Changes to a nanobody against an antibiotic biosynthesis monooxygenase

The target was an antibiotic biosynthesis monooxygenase from Phyllobacteriaceae.

Target sequence: MTQQKQRDWDRAPCAFFWEYKVAPEKAAEFEAFYGASGRWAQLYSRSDAFIRTELFRDPDDPTRYRTGDYWKSRDSFLEFLRDYSDPYDELGAECNEISQERTSAGMLLVEV

Starting nanobody, numbered sequentially: EVQLVESGGGLVQAGGSLRLSCVASGIGSRLLALAWYRQPPGNERDWVATIFGGYIDYADSVKGRFTVSRDNAKNTLYLQMNSLEPEDTATYYCWDEYDKIWGQGTLVTVSS

The two are predicted to dock like this:
């Protein structure tokens, strides 16, 4: 059941969501990396299957952000990771000081 | 040829901790799409945790107690298991999303 369910969902449009807690003095740098035109979105754009990144701020806590990275499918993001793993990890290492707390907020199926 | 080798299993008392390792060989930077599953005695394999790019997700039963991490220099994925309970007793398997390959498994026994 679980593996078949994942395979059925692997081909549908999806988005990956993250929550971050960002020190106020790092906010501009964070947005330069994680914004809709930031360094992460630029890297993802090397894949024709990348749709967009959205950046959200929590109105009740200005240190909290959420991102959504939208892909044509889970399978296509897996292919991107296979093809671009080194630059993916390198950019992640550059970002270590920016996001002091990061948690996964889920993968959701989306309509695009 | 891709191989996954788990280690670090053993006998531990309830409330204790263990760190499992999954060493990947025959693949480059494949630590971005791996998962942990476990098979309790006489039962089906259950999903435990997934790393998928920067996305990390956990089964509800292990959230807050188990942590996935990786060491790219050693080509190793870790599962840090804290606050272990007898219900965590199982053979733990590493799973490669890229090639759909299972490791051999490592047995964890949690005594009360």
């Amino acid at each position: 059941m679980t593996q078949q369910k994942q395979r059925d969902w692997d081909r549908a449009p999806c988005a990956f969501f993250w929550e971050y807690k960002v020190a106020p003095e790092k906010a501009a740098e964070f947005e330069a990396f994680y914004g809709a035109s930031g360094r992460w979105a630029q890297l993802y754009s090397r894949s024709d299957a990348f749709i967009r990144t959205e950046l959200f701020r929590d109105p009740d806590d200005p240190t909290r952000y959420r991102t959504g990275d939208y892909w044509k499918s889970r399978d296509s993001f897996l292919e991107f990771l296979r093809d671009y793993s080194d630059p993916y990890d390198e950019l992640g290492a550059e970002c270590n000081e920016i996001s002091q707390e990061r948690t996964s907020a889920g993968m959701l199926l989306v309509e695009v | 040829e891709v191989q996954l080798v788990e280690s670090g299993g053993g006998l531990v008392q309830a409330g204790g901790s263990l760190r499992l390792s999954c060493v990947a060989s025959g693949i480059g930077s494949r630590l971005l799409a791996l998962a942990w599953y476990r098979q309790p005695p006489g039962n089906e394999r259950d999903w435990v945790a997934t790393i998928f790019g920067g996305y990390i997700d956990y089964a509800d039963s292990v959230k807050g107690r188990f942590t996935v991490s990786r060491d790219n220099a050693k080509n190793t994925l870790y599962l840090q298991m804290n606050s272990l309970e007898p219900e965590d007793t199982a053979t733990y398997y590493c799973w490669d999303e890229y090639d759909k390959i299972w490791g051999q498994g490592t047995l964890v026994t949690v005594s009360s």

All structures and outcomes come from a prediction model and may not reflect real binding.

1. S29T/F52R/G53L was predicted to be severely damaging, so the starting design remained the parent sequence. In the parent, S29 in CDR1 hydrogen-bonded to target D86, while in CDR2, F52 lay against target F16, R74, F77 and L78, and G53 grazed L81 and Y88. The candidate could not be placed reliably. Arginine may have been unsuited to a largely greasy patch beside another positive charge, or leucine too large to replace glycine.

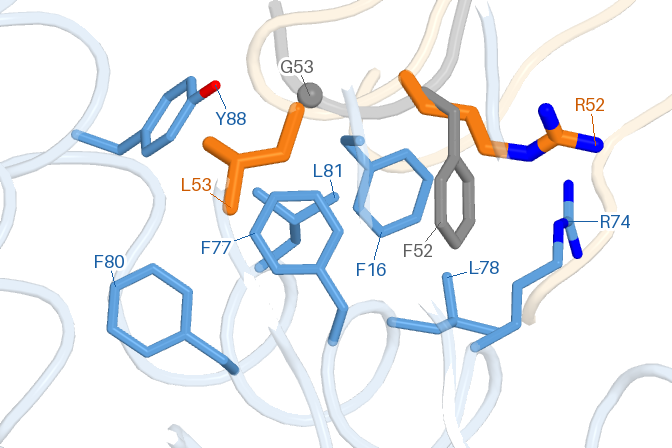
F52R/G53L overlaid on the parent pose near target F16, R74, F77, L78 and Y88, with old side chains gray, new ones orange and target residues blue. Dashes in these pictures mark polar contacts in a single prediction; some don't hold up in repeat predictions, and the text doesn't count them.

2. For F52I/E97D the prediction was damaging, and the parent was kept. Isoleucine retained only target F77 among the phenylalanine's partners. In CDR3, D97 preserved the salt bridge to target R74, and the pose shifted, bringing binder A33 against target L78. Lost packing or the shorter reach of aspartate could have been responsible.

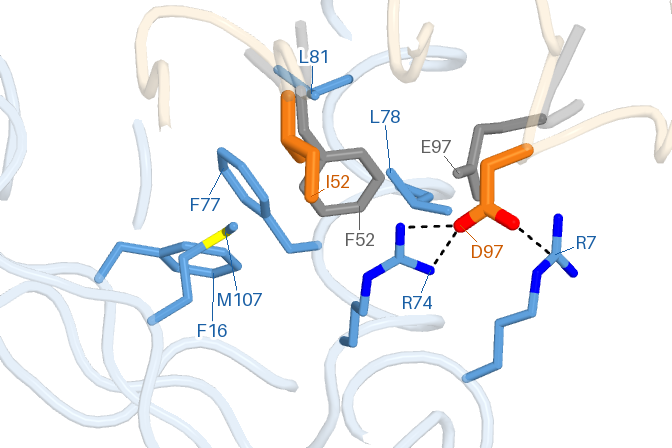
F52I/E97D beside target R74, F77 and L78.

3. F52Y/Y55I was predicted to be highly damaging and was discarded. The parent's Y55, in CDR2, covered the target's strand residues W18, S104, G106 and M107. No dependable pose emerged for the candidate. Isoleucine may have been a poor substitute for a flat ring on that surface, and the added hydroxyl at 52 may have been hard to accommodate.

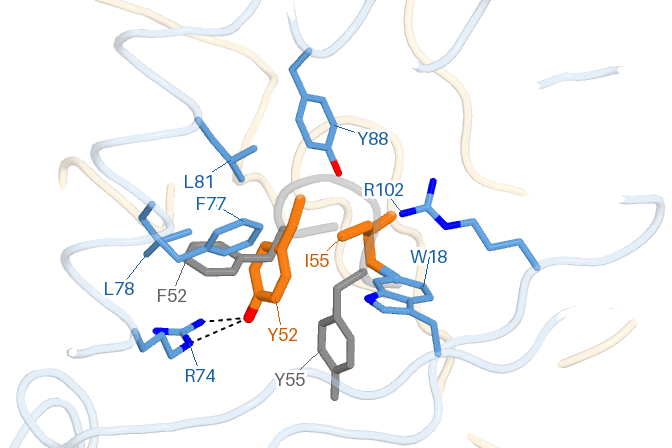
F52Y/Y55I with target W18, R74, F77, L78 and Y88.

4. F52I/G54L was predicted to be advantageous and became the parent sequence. G54 had offered only a backbone hydrogen bond to target Y88. Leucine kept it and added packing against target W18, W40 and Y88, while I52 again held only F77. As the pose moved, binder K100 gained a salt bridge to target D10 and binder L32 left Y88. Since F52I also appeared in candidate 2, filling the aromatic pocket at 54 was the likelier benefit, although it was not tested alone.

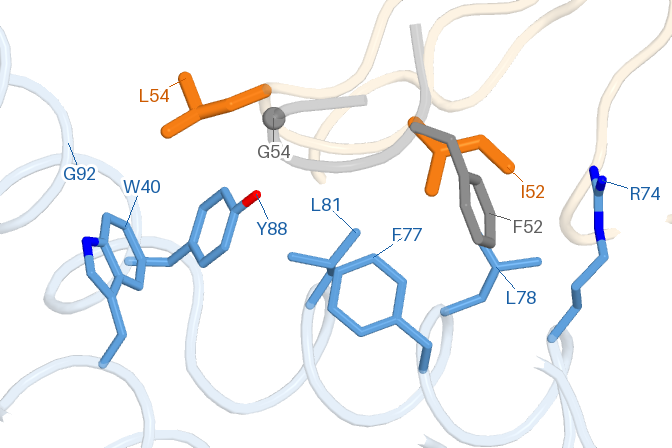
F52I/G54L among target W40, F77, L78 and Y88.

5. I52F/Y98A came out as strongly damaging in the prediction and was dropped. F52 recovered its contacts with target F16, R74 and L78. In CDR3, however, Y98 had rested on the helical target residues L78 and R82, and alanine only brushed R82. The pose shifted and binder I56 lost its backbone hydrogen bond to target S104. The restored ring apparently could not offset these losses.

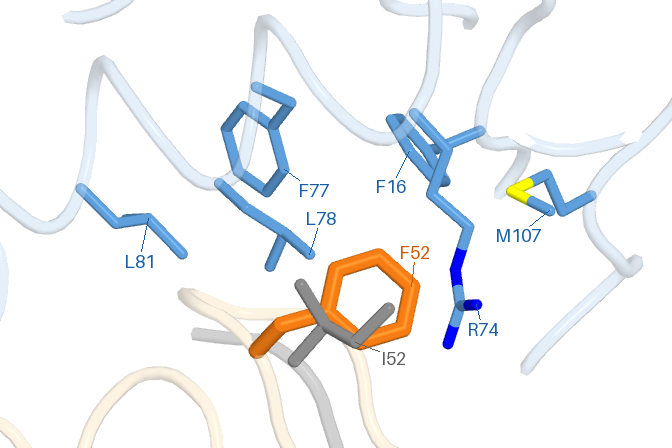
I52F facing target F16, R74, F77 and L78.

6. With L54Y/Y55L/I56V, the predicted effect was severely damaging, and the parent stood. Y54 reached target R102 but gave up W40 and the backbone bond to Y88. L55 still touched target F16, W18 and S104, but lost the packing on G106 and M107 and all of the tyrosine's hydrogen bonds. V56 kept the backbone bond to S104, which pointed to the other two changes as the probable cause.

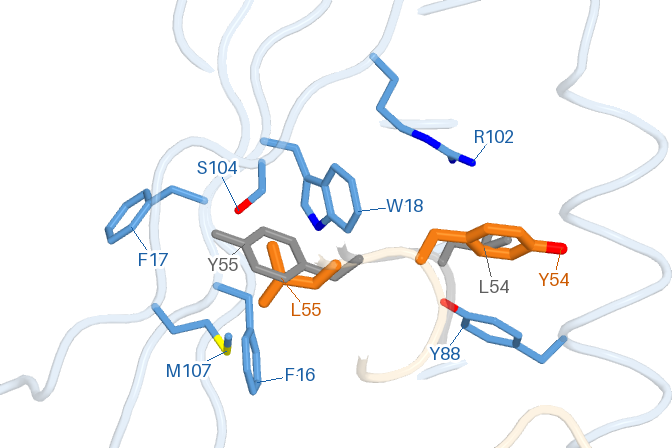
L54Y/Y55L near target F16, W18, Y88, R102 and M107.

7. L54Y/Y55L/E97W was also predicted to be very damaging and was not retained. Here Y54 kept the bond to target Y88 and lay against W40, Y88 and G92, while L55 held only F16 and W18. W97 leaned on target R74 but could not replace the glutamate's salt bridges to R7 and R74. Binder K100 also lost target D10. Reduced strand coverage and lost charge pairing probably both contributed.

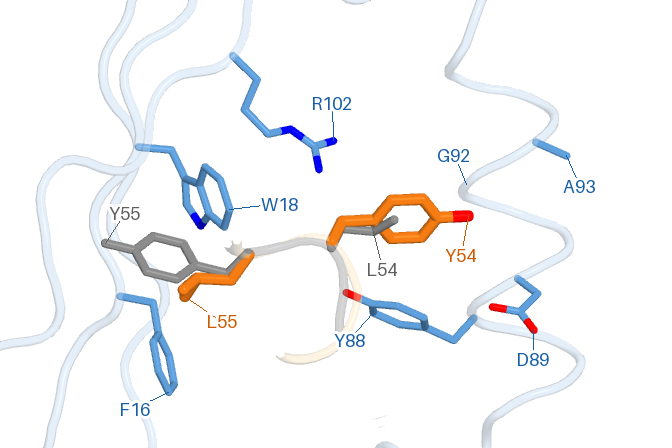
L54Y/Y55L with target F16, W18, Y88 and G92.

8. The model predicted G53N/I56L/K100R to be heavily damaging, leaving the parent in place. In the parent, G53 sat close to target L81 and Y88, I56 bonded to S104 through its backbone, and K100 paired with D10. The candidate had no trustworthy pose. Two changes were conservative, so suspicion fell on the loss of glycine, which permits tight approaches and unusual backbone turns.

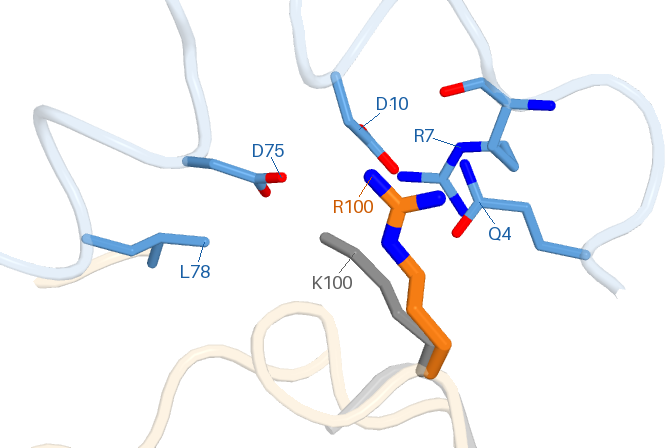
K100R overlaid on the parent pose near target R7, D10 and D75.

9. R30K/L32V/D57E was predicted to be advantageous, and all three changes were carried forward. In CDR1, V32 met target L81 where leucine had made no steady contact, and K30 lightly touched R82, S85 and D86. E57 in CDR2 lost the aspartate's faint strand contacts. In the shifted pose, binder A33, I52 and framework N72 gained target L78, M107 and D89 respectively, while binder E97 left L78 and K100 left D10. The smaller valine may have let the loop settle against the helix.

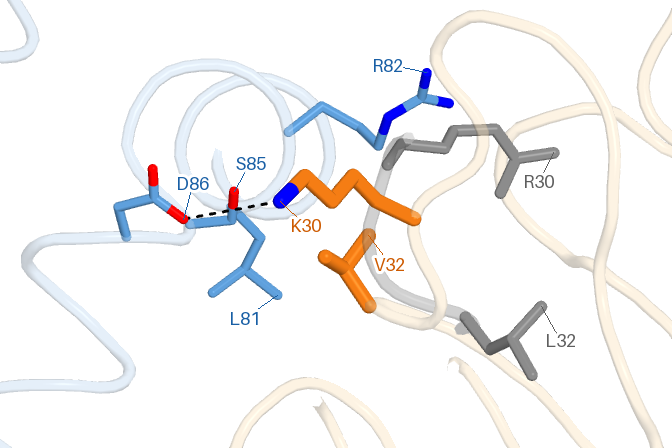
R30K/L32V along target L81, R82, S85 and D86.

10. A33G/Y55F/D99Y gave an advantageous prediction and became the new parent sequence. F55 covered the same target residues as tyrosine (F16, W18, S104, G106 and M107) without the hydrogen bonds to the G106 and M107 backbone, suggesting that the ring mattered more than the hydroxyl. G33 in CDR1 largely withdrew from target L78, which binder I52 and E97 now contacted, and I52 left M107. Binder K30 settled on target S85. Y99 in CDR3 had no steady partner, and no single change could be credited.

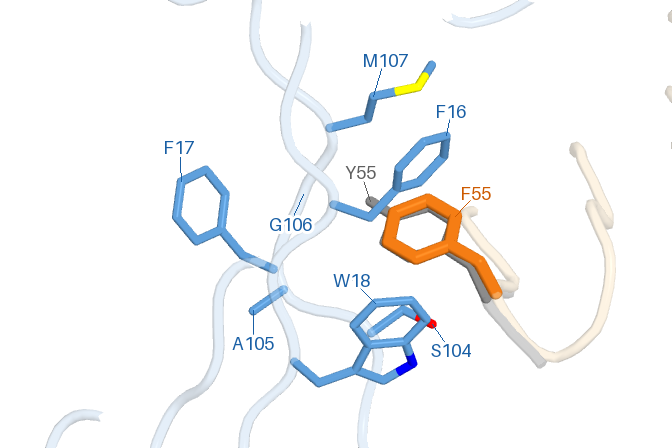
Y55F over target F16, W18, S104, G106 and M107.

11. V32Y/F55I was predicted to be severely damaging and was set aside. Y32 exchanged contact with target R82 for S85 and D89, including a hydrogen bond to D89. I55 retained only target F16 and W18, and binder I56 lost its bond to S104. The new helix contacts seemingly did not compensate for uncovering the strand.

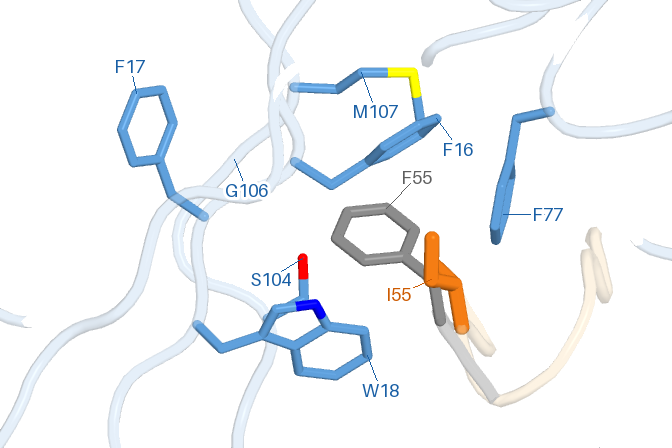
F55I beside target F16, W18, S104, G106 and M107.

12. The prediction for F55L/E97L/Y98R was damaging, so the parent was unchanged. L55 fell short of target G106 and M107, and L97 lost the salt bridge to R74. R98 formed a salt bridge with target E79 but placed a positive charge near R82, to which tyrosine had hydrogen-bonded. Binder I52 also lost target L78, and I56 its bond to S104. Any of the three changes could have contributed.

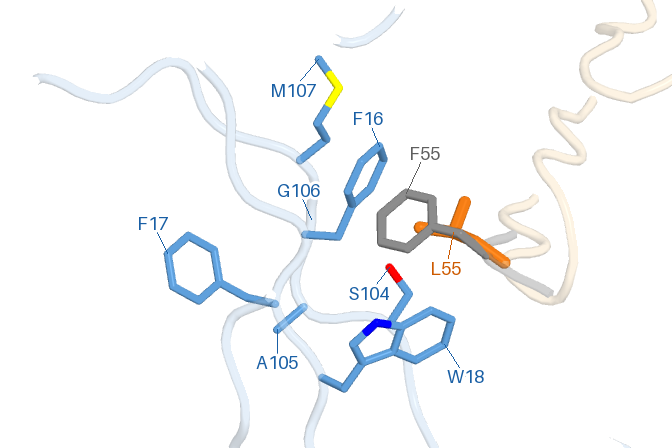
F55L with target F16, W18, S104, G106 and M107.

13. T50D/W95V/Y98M was predicted to be damaging and was not adopted. D50 in CDR2 turned a marginal contact with target R74 into a salt bridge. In CDR3, V95 lost the tryptophan's contact with target Q4, and M98 kept the packing on L78, E79 and R82 without the hydrogen bond to R82. Binder E97 also left target L78. These small losses may together have outweighed the added charge pair.

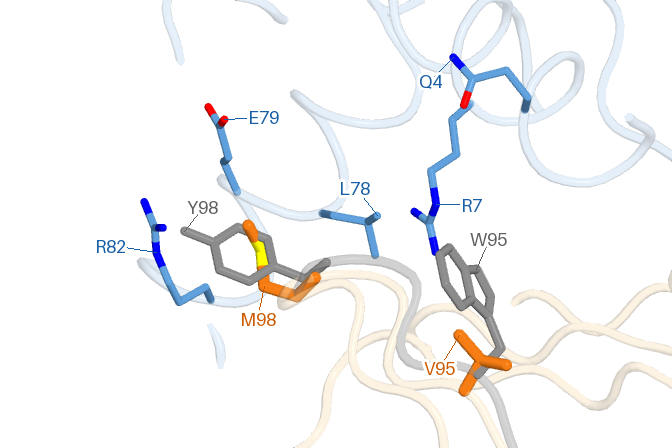
W95V/Y98M near target Q4, L78, E79 and R82.

14. V32L/L54A/E57N also had a damaging predicted effect, and the parent was retained. L32 touched target L81 and R82 as valine had, and N57 gave up only faint contacts. A54 preserved the backbone bond to target Y88 but lost the side-chain packing against W40, Y88 and R102. Emptying that pocket was the most plausible cost.

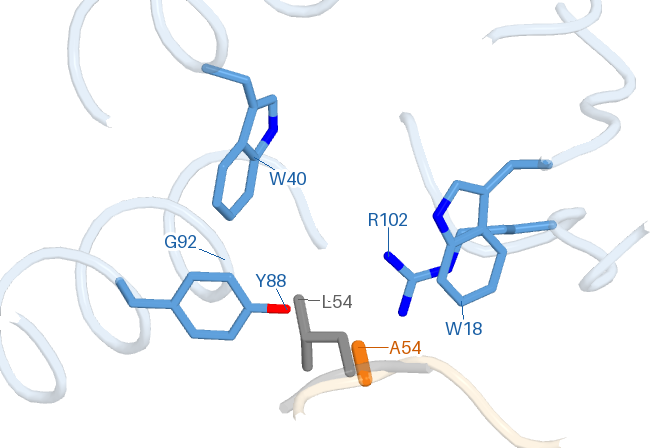
L54A facing target W40, Y88 and R102.

15. V32L/L54F/Y98F was predicted to be damaging and was discarded. F54 kept the leucine's partners and added target W18 and G92, L32 matched valine's contacts, and F98 lost only the hydrogen bond to target R82. The contacts did not clearly explain the result. The missing hydroxyl, crowding at 54, or the V32L change shared with candidate 14 might have mattered.

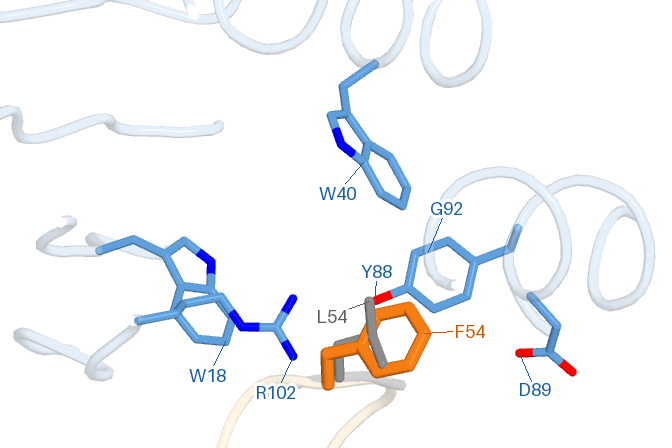
L54F among target W18, W40, Y88, G92 and R102.

16. For T50E/L54I/F55Y, the model predicted a strongly damaging effect, and the parent stayed. E50 formed a salt bridge with target R74, I54 traded W40 for W18, and Y55 added a hydrogen bond to the M107 backbone. The hydrogen bond to target R82 passed from binder Y98 to Y99. These differences did not account for so large a decline. Tyrosine at 55 had served in earlier parents, making the branched I54 or a second acid near E97 likelier causes.

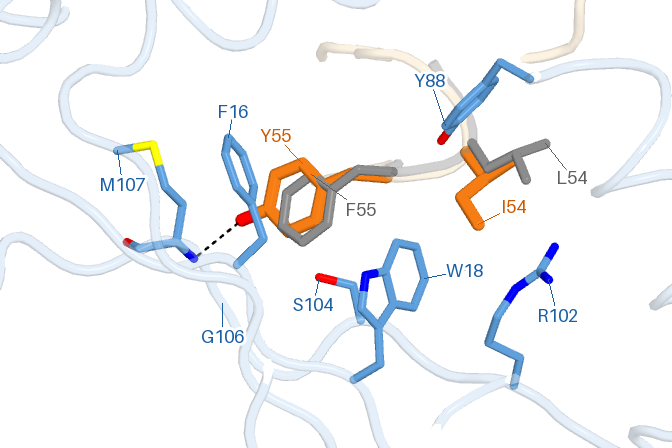
L54I/F55Y near target W18, Y88, R102 and M107.

17. I52F/K100N was predicted to be damaging and went no further. F52 added target F16, R74 and L81 to the isoleucine's F77 and L78. N100 in CDR3 lost the lysine's salt bridges to target D10 and D75, and binder E97 now lay close to the like-charged D75. Binder L54 gained target W18, while Y98 left E79. Removing a positive charge from this acidic patch probably cost more than the extra packing returned.

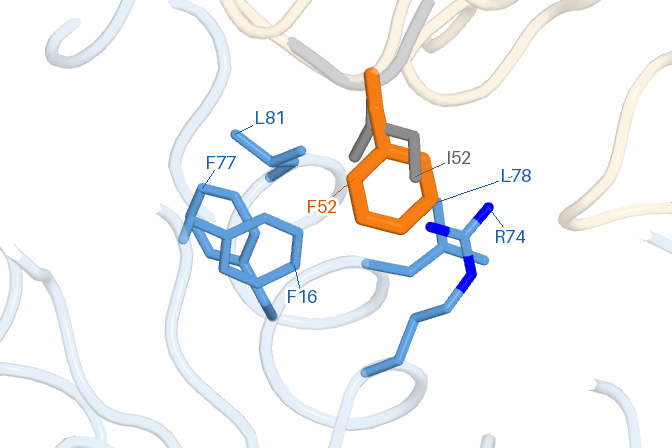
I52F against target F16, R74, F77, L78 and L81.

18. V32L/I52L/G53S returned a severely damaging prediction and was dropped. The parent's V32 and I52 rested on target L81, R82, F77 and L78, but the candidate's placement was too uncertain to assign contacts. V32L had allowed a pose in candidates 14 and 15, leaving I52L or G53S under suspicion. Even serine may have been too much at 53.

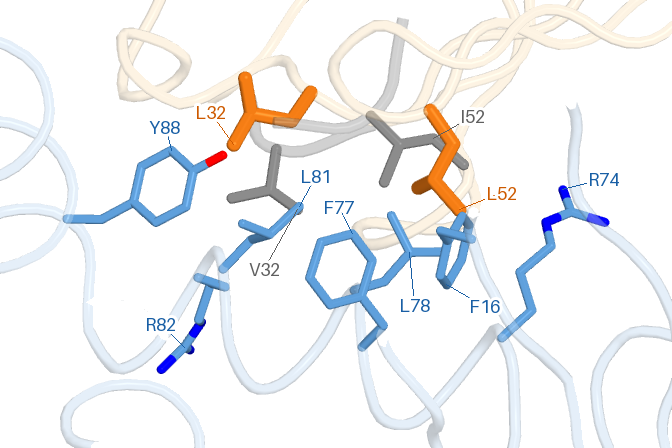
V32L/I52L with target F77, L78, L81 and R82.

19. V32P/G53N/E97N was predicted to be highly damaging, and the parent was kept. Again no reliable pose was found. Proline could have distorted CDR1 beside target L81 and R82, and N97 lacked the charge that had paired with target R74. Like every candidate that replaced G53, this one could not be placed, although that replacement was never made alone.

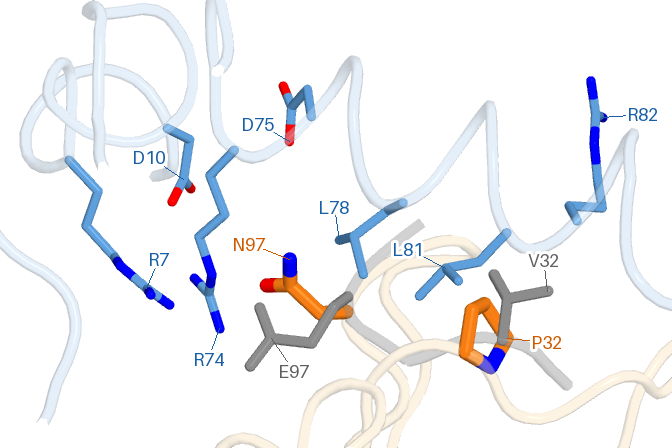
V32P/E97N near target R74, L78, L81 and R82.

Candidate 10 was the best design overall. It carried R30K/L32V/A33G/F52I/G54L/Y55F/D57E/D99Y, had a confidently modelled interface, and was predicted to be far better than the starting nanobody.

Final sequence: EVQLVESGGGLVQAGGSLRLSCVASGIGSKLVGLAWYRQPPGNERDWVATIIGLFIEYADSVKGRFTVSRDNAKNTLYLQMNSLEPEDTATYYCWDEYYKIWGQGTLVTVSS

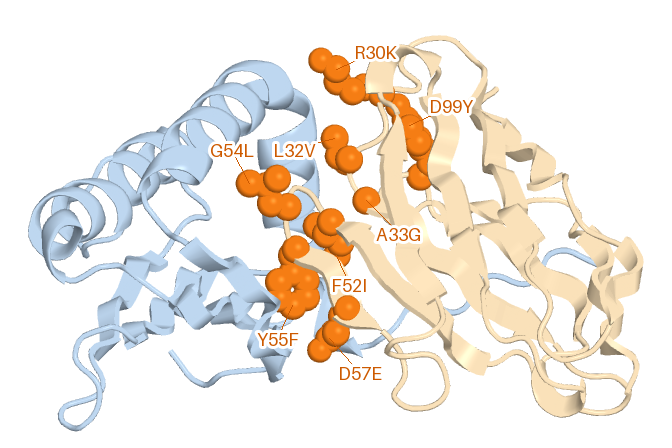
The final complex, with the target pale blue, the binder pale orange and side chains that differ from the start shown as orange spheres.

The predictions favored a binder whose CDR2 bridged the target's helices and strands. They preferred leucine at 54 against target W40, Y88 and R102, an aromatic ring at 55 across F16, W18, S104, G106 and M107, and isoleucine at 52 on F77 and L78. Glycine remained at 53, and backbone hydrogen bonds joined binder 54 to target Y88 and binder 56 to S104.

Along the helical face, the predictions favored a small hydrophobic V32 on target L81 and R82, and Y98 on L78, E79 and R82, with its hydrogen bond to R82. Complementary charges completed the site: binder K30 with target D86, E97 with R74, and K100 with D10 and D75.

The predictions argued against any side chain at 53, aliphatic residues at 55, smaller, branched or aromatic replacements for L54, acids at 50, and the loss of Y98 or of the charges at 97 and 100. Extra contacts did not reliably improve a candidate. Because every candidate combined changes, these preferences were inferences, firmest at 53 and 55, where the same pattern recurred.